Q: How does a nanobody grip a site that mixes exposed methionines, charged side chains and bare backbone?

A: It must cover greasy patches while satisfying the polar groups it strips of water. Here the site spans helices, loops and strands of a bacterial HMA domain-containing protein. The structures are models, and every effect on binding is a computational judgment of the predicted interface, not a measurement.

Q: The target sequence is: MTKYTLVVDGMMCGMCESHVNDAVRKAFPVKKVTSSHSRKQTVVVAEEPIDEARLRQVIDATGYTVQSVSCEPYEKKGLFSWGK

The starting nanobody, our first parent sequence, is: EVQLVESGGGLVQPGGSLRLSCAASGVTSSIVTMGWFRQAPGKGREFVATHLSLGGYERTNYADSVKGRFTISRDNAGNSVYLQMNSLRAEDTAVYYCFFILYDSSTRPRFNDYWGQGTQVTVSS

Here is the predicted structure of the unmutated complex.
């Protein structure tokens, strides 16, 4: 899985966060998307790689602004996974 | 039923101007985003511009390729959005689609997208 961390400018409240989350969910088969207006951050987890240019367009089209995108490999983590 | 109708497309010379309009009918909830995408032959849809209005909070966004040449505006008296296109270039040739995002706290999902059928803009000498 791949985790995308986006710096998103212009979100002011929980409704703005939902707006971005809904836009991403509609456009891509994501496992998880969360947004935080206070952190200026949207995090997207997808099983298959997402085109970063398209991801920027989707969020910019909502009216908020993507300032940067980073990605890294992502593995689902259990806090107390013992291999049991 | 929400319906969006674009108008104002046409044939124009390079360096010319056009003004696109998009009017919505059947709107019963808040319009939070109004915007434009375009699609050139053989290409995918490309974001052009948006106007966000959410409880008095307003923003505009533009694709880099159109900044300084295109201006988006909204008619608060009606459910219309405009795109003023100046200094047009051949690469601006495309079908232009308007889109609206509506918010309704009583629905799931709360944000819903609506698209127009498109209007052709052709920039050619």
């Amino acid at each position: 899985m791949t985790k995308y961390t986006l710096v998103v400018d212009g979100m002011m409240c929980g409704m703005c966060e939902s707006h971005v989350n809904d836009a991403v969910r509609k456009a891509f088969p994501v496992k998880k998307v969360t947004s935080s207006h206070s952190r200026k951050q949207t995090v997207v987890v997808a099983e298959e790689p997402i085109d970063e240019a398209r991801l920027r367009q989707v969020i910019d089209a909502t009216g908020y602004t993507v300032q940067s995108v980073s990605c890294e490999p992502y593995e689902k983590k259990g806090l107390f996974s013992w291999g049991k | 039923e929400v319906q969006l109708v674009e108008s104002g497309g046409g044939l124009v010379q390079p360096g010319g101007s056009l003004r696109l309009s998009c009017a919505a009918s059947g709107v019963t909830s808040s319009i939070v985003t109004m915007g434009w995408f375009r699609q050139a032959p053989g290409k995918g849809r490309e974001f052009v511009a948006t106007h966000l209005s959410l409880g008095g909070y307003e923003r505009t966004n533009y694709a880099d390729s159109v900044k300084g040449r295109f201006t988006i505006s909204r008619d608060n008296a009606g459910n219309s959005v405009y795109l003023q296109m100046n200094s047009l270039r051949a690469e601006d040739t495309a079908v232009y689609y308007c889109f609206f995002i509506l918010y309704d706290s009583s629905t799931r999902p709360r944000f819903n997208d609506y698209w127009g059928q498109g209007t052709q803009v052709t920039v050619s000498s």

Numbering is sequential along each chain, not by antibody convention, and mutations are always in the binder.

Take Tyr103 to Ser with Phe111 to Tyr, in CDR3. Tyr103 touches target Met15; Phe111 lies against target Ser18, His19 and Asp22. Is this mutant predicted to be affinity-enhancing, affinity-reducing or neutral?

A: Affinity-reducing, by prediction. Tyr111 hydrogen-bonds to the target's Met15 backbone, but Ser103 holds no lasting contact. Losing the large side chain at 103 may outweigh the new bond.

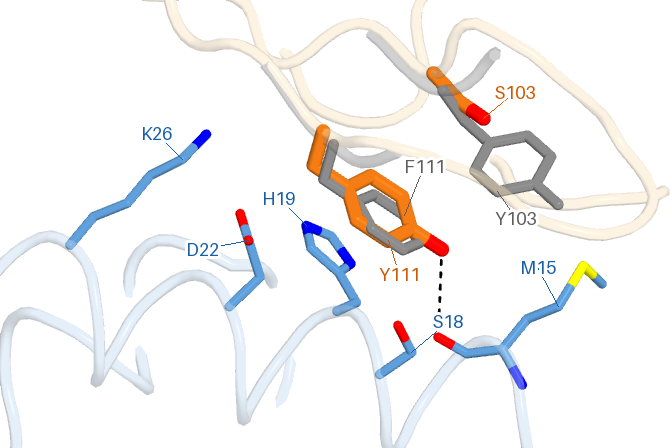
Tyr103 to Ser and Phe111 to Tyr near Met15 and His19, with old side chains gray, new ones orange and target residues blue. Dashes in these pictures mark polar contacts in a single prediction; the discussion ignores those that don't recur across predictions.

Q: Is the mutant with Thr33 to Arg and Arg59 to Lys predicted to bind less well? Thr33 bonds to the target's Thr62 backbone; Arg59, in CDR2, forms a salt bridge with target Asp9 and bonds to Gly63 and Thr65.

A: Yes, far less well in the prediction. No reliable pose emerges. Arginine may crowd threonine's place, while lysine offers fewer hydrogen-bonding directions than arginine.

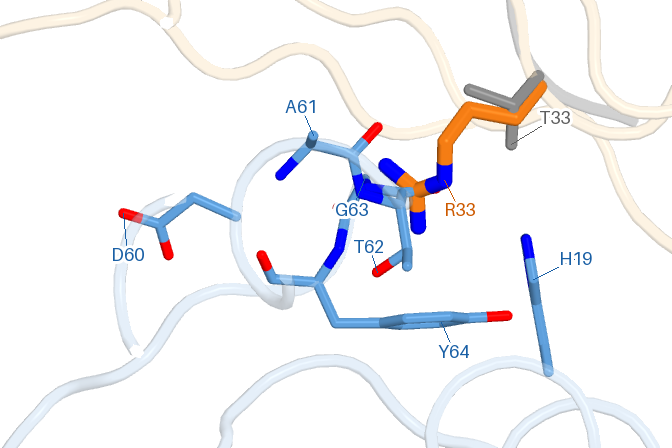
Thr33 to Arg, overlaid on the parent's pose, near target Thr62.

Q: Would Tyr57 to Ile with Phe111 to Val disrupt predicted binding? Tyr57 bonds to the target's Gly10 backbone and touches Met12; Phe111 covers target His19.

A: Yes, severe disruption is predicted. The model cannot place the binder with confidence, perhaps because short, branched side chains cannot replace both rings.

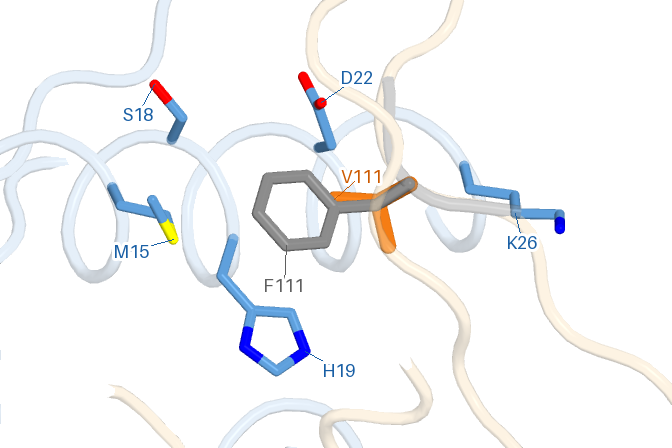
Phe111 to Val near target His19 and Asp22.

Q: Is Ile101 to Thr with Asp113 to Phe an improvement? In CDR3, Ile101 touches target His19, and Asp113 forms a salt bridge with target Lys26.

A: Yes, a predicted improvement, and it becomes the parent sequence. Thr101 only grazes His19, while Phe113 spreads over target Asp22, Ala23 and Lys26. Binder Arg110 and Phe111 gain backbone bonds to Asp22. Covering this helix may be worth more than an exposed salt bridge, though neither mutation is tested alone.

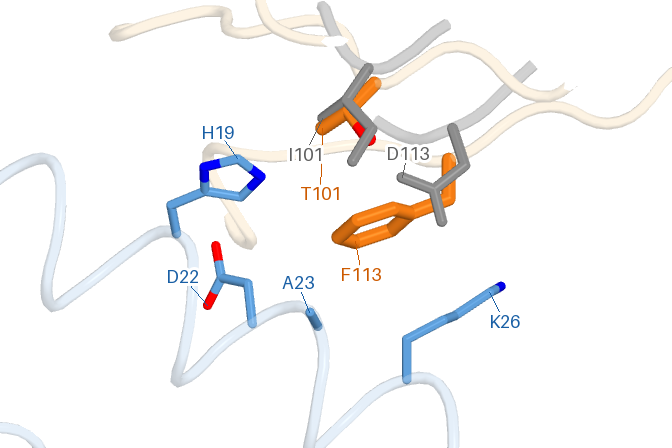
Ile101 to Thr and Asp113 to Phe near target His19, Ala23 and Lys26.

Q: How would modelled binding shift with Tyr57 to Asp and Pro109 to Gly? Tyr57 engages target Gly10 and Met12; Pro109 brushes target Asp22.

A: It is predicted to weaken. Asp57 hardly reaches Met12, and Gly109 has no stable partner. A carboxylate suits methionine poorly, and glycine may loosen CDR3.

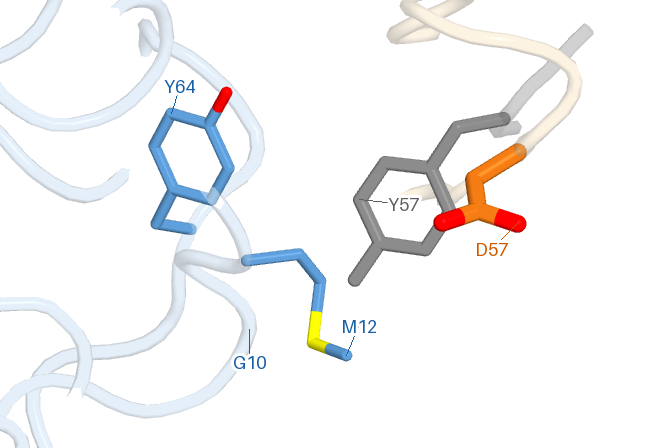
Tyr57 to Asp near target Gly10 and Met12.

Q: How would you classify Leu52 to Trp with Phe111 to Gln? Leu52 nestles against target Gly63 and Tyr64; Phe111 now spans target Met15 to Asp22.

A: Strongly affinity-reducing, by prediction. With no trustworthy pose, I can only suspect that tryptophan is too bulky or glutamine too polar.

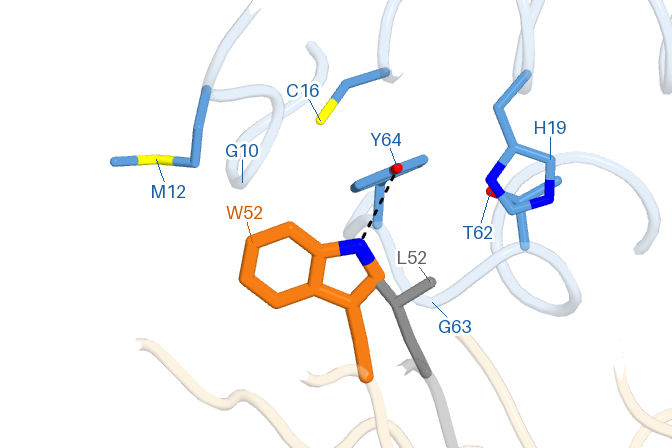
Leu52 to Trp near target His19, Gly63 and Tyr64.

Q: Is the mutant with Leu52 to Phe and Phe113 to Met expected to bind less well? Leu52 meets that same target loop, and Phe113 covers target Asp22, Ala23 and Lys26.

A: Yes, the prediction is far worse. Phe52 keeps leucine's partners and adds target His19, while Met113 only skims Lys26. The ring may be too large, but the contacts alone don't explain so steep a fall.

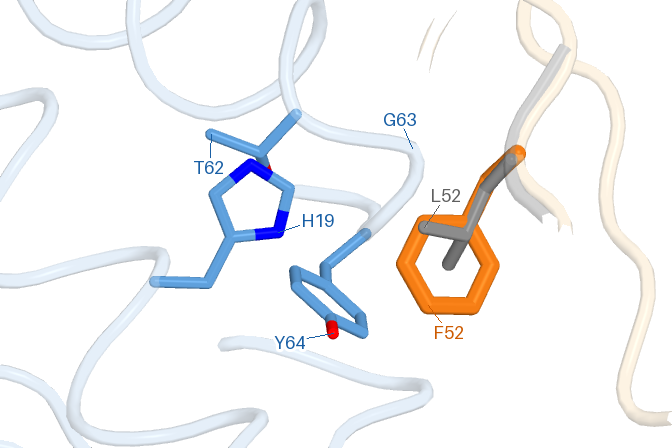
Leu52 to Phe near target His19, Gly63 and Tyr64.

Q: Would Arg59 to Gln with Phe113 to Tyr disrupt modelled binding? Arg59 links target Asp9, Gly63 and Thr65; Phe113 rests on the helix around target Ala23.

A: Yes, predicted binding suffers. Gln59 keeps only Gly63, Tyr113 keeps only Lys26, and binder Tyr57 loses its bond to Gly10. Glutamine probably lacks the reach and charge for Asp9.

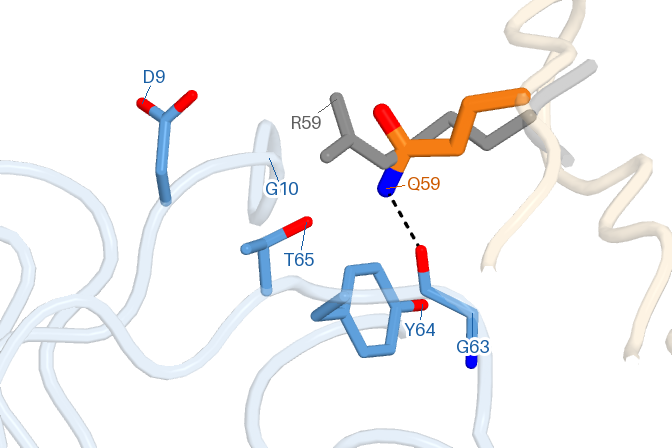
Arg59 to Gln near target Asp9, Gly63 and Thr65.

Q: Does Tyr57 to Met with Phe113 to Met improve computed binding? The rings contact target Gly10 and Met12, and Asp22, Ala23 and Lys26, respectively.

A: No; predicted binding is neither better nor worse. Met57 lies against target Met12 and Tyr64, perhaps offsetting the lost hydrogen bond. Met113 again only skims Lys26, yet is tolerated, which points to Phe52 as the likelier cause of the earlier fall.

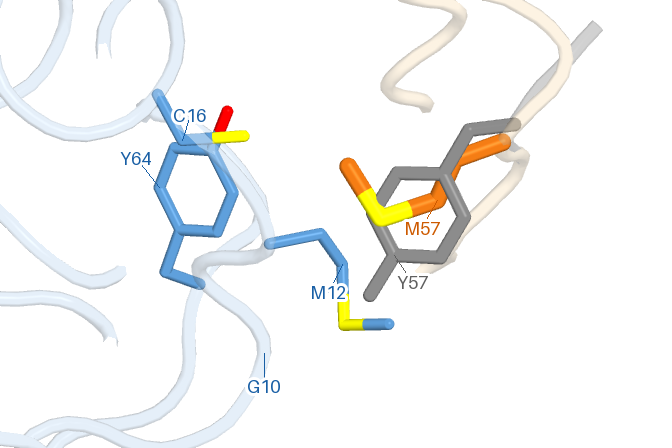
Tyr57 to Met near target Met12 and Tyr64.

Q: What shift follows Tyr57 to Leu with Arg110 to Gly? Tyr57 bonds to target Gly10; Arg110's backbone bonds to target Asp22.

A: A sharp weakening is predicted. Leu57 touches only Met12, Gly110 scarcely meets Asp22, and binder framework Phe47 loses target Gln57. A floppier CDR3 or leucine's shorter reach could be responsible.

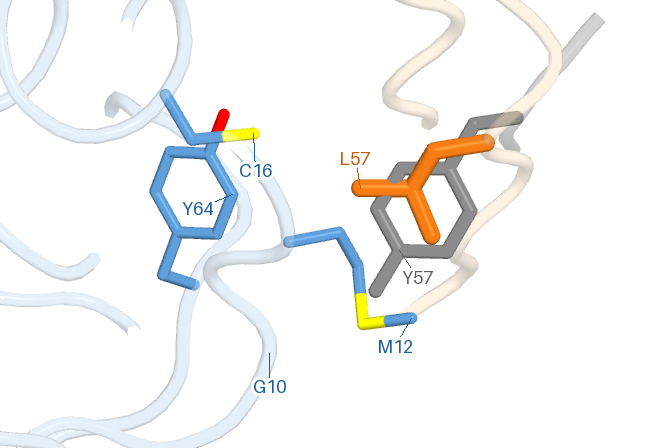
Tyr57 to Leu near target Gly10 and Met12.

Q: Classify Tyr103 to Phe with Phe111 to Leu. Both original rings touch target Met15, and Phe111 also meets Ser18, His19 and Asp22.

A: Neutral, by prediction. Phe103 moves to His19, while Leu111 contacts His19, Asp22 and Ala23 and keeps the backbone bond. Sizeable nonpolar groups seem able to cover this helix in different ways.

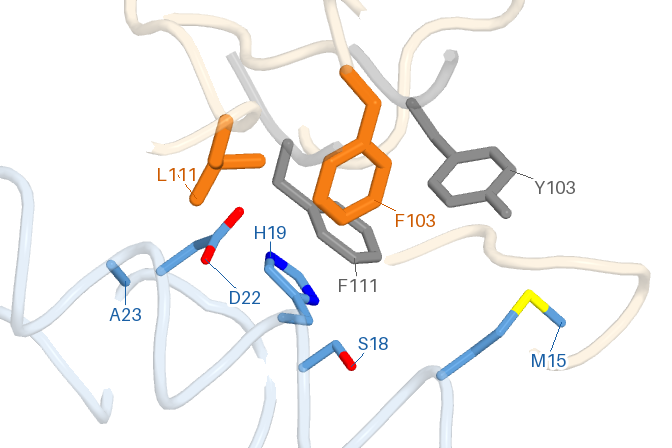
Tyr103 to Phe and Phe111 to Leu near target Met15, His19 and Ala23.

Q: Is the mutant with Thr50 to Ala and Arg59 to Lys predicted to bind less well? Thr50 bonds to the target's Ala61 backbone; Arg59 pairs with target Asp9.

A: Yes, less well, as modelled. Ala50 touches Ala61 without bonding. Lys59 keeps the bonds to target Gly63 and Thr65 but misses Asp9, suggesting that positive charge alone is insufficient.

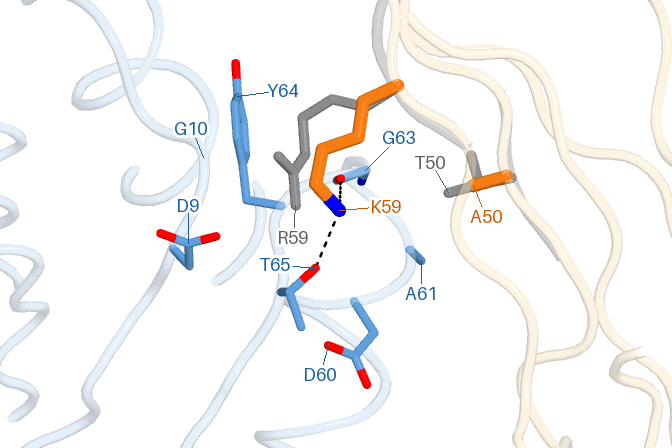
Thr50 to Ala and Arg59 to Lys near target Asp9, Ala61 and Thr65.

Q: Would Leu54 to Val with Arg59 to Asn disrupt predicted binding? Leu54 touches target Met15; Arg59 bridges target Asp9, Gly63 and Thr65.

A: Yes, weaker binding is expected. Val54 still touches Met15, but Asn59 keeps only Gly63, and binder Tyr57 again loses its Gly10 bond. Arginine may help position that neighbour.

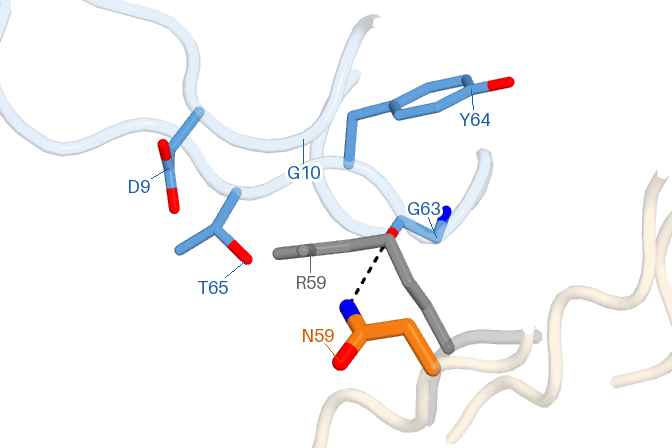
Arg59 to Asn near target Asp9, Gly63 and Thr65.

Q: Is Arg59 to Gly with Tyr103 to Arg an improvement? Arg59 holds that same network, and Tyr103 leans on target Met15.

A: No, a large predicted regression. Arg103 still meets Met15, but Gly59 makes no persistent contact, and binder Tyr57's bond goes too. Removing the whole side chain at 59 probably unravels the network.

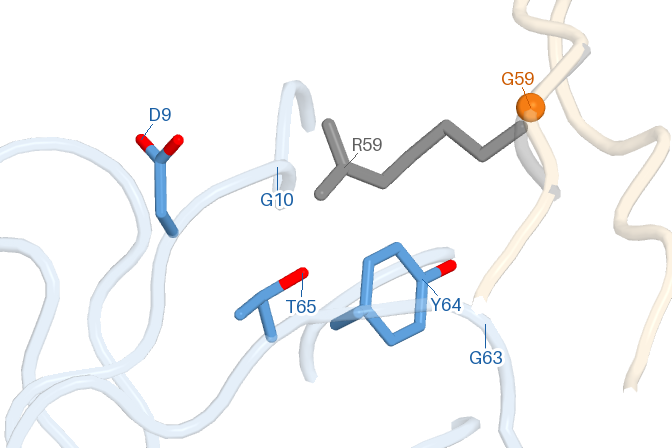
Arg59 to Gly near target Asp9, Gly10 and Thr65.

Q: How would modelled binding shift with Thr50 to Ser and Phe111 to Tyr? Thr50 bonds to target Ala61; Phe111 covers target Met15, Ser18, His19 and Asp22.

A: It is predicted to strengthen, making this the parent sequence. Ser50 bonds to the target's Asp60 backbone instead. Tyr111 keeps the ring's contacts and adds a bond to the Met15 backbone. Either may help. Tyr111's earlier setback may reflect the accompanying Ser103 or the different parent.

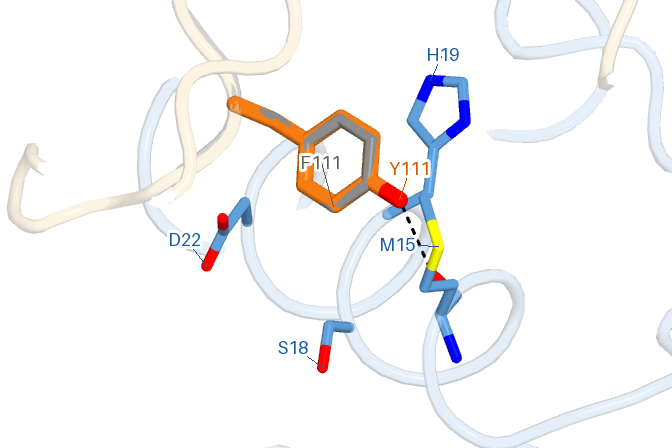
Phe111 to Tyr near target Met15, His19 and Asp22.

Q: Classify Leu52 to Glu with Tyr111 to His. Leu52 sits against target Gly63 and Tyr64; Tyr111 bonds to target Met15.

A: Strongly affinity-reducing, by prediction. No dependable pose is found. Glutamate may bury an unpaired charge, and histidine may fall short of Met15.

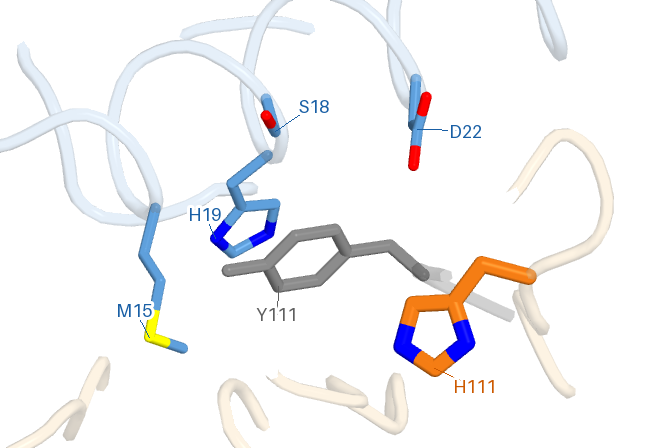
Tyr111 to His, overlaid on the parent's pose, near target Met15 and His19.

Q: Which design is best overall?

A: The one carrying Ser50, Thr101, Tyr111 and Phe113. Its modelled interface is confident, and it is predicted to bind far better than the start.

Its sequence is: EVQLVESGGGLVQPGGSLRLSCAASGVTSSIVTMGWFRQAPGKGREFVASHLSLGGYERTNYADSVKGRFTISRDNAGNSVYLQMNSLRAEDTAVYYCFFTLYDSSTRPRYNFYWGQGTQVTVSS

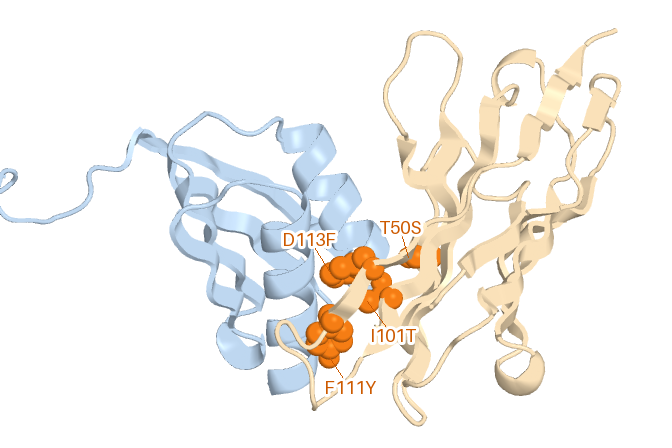
The final complex, with the target pale blue, the binder pale orange and changed side chains as orange spheres.

Q: What does this target want from a binder?

A: In CDR2, the predictions favor a small hydroxyl side chain at 50, leucine at 52, tyrosine or methionine at 57, and arginine at 59 to join target Asp9, Gly63 and Thr65. Binder Thr33, Phe37, Phe47, Asn61 and Phe99 hold the target stretch from Asp60 to Thr65.

In CDR3, they favor nonpolar cover for the helix from target Met15 to Lys26: a ring at 103, tyrosine at 111, and phenylalanine at 113 alongside Thr101.

They disfavor replacing Arg59, bulk or charge at 52, short or strongly polar replacements for the rings at 57 and 111, and glycine at 109 or 110. Since the mutations come in pairs, each preference is an inference.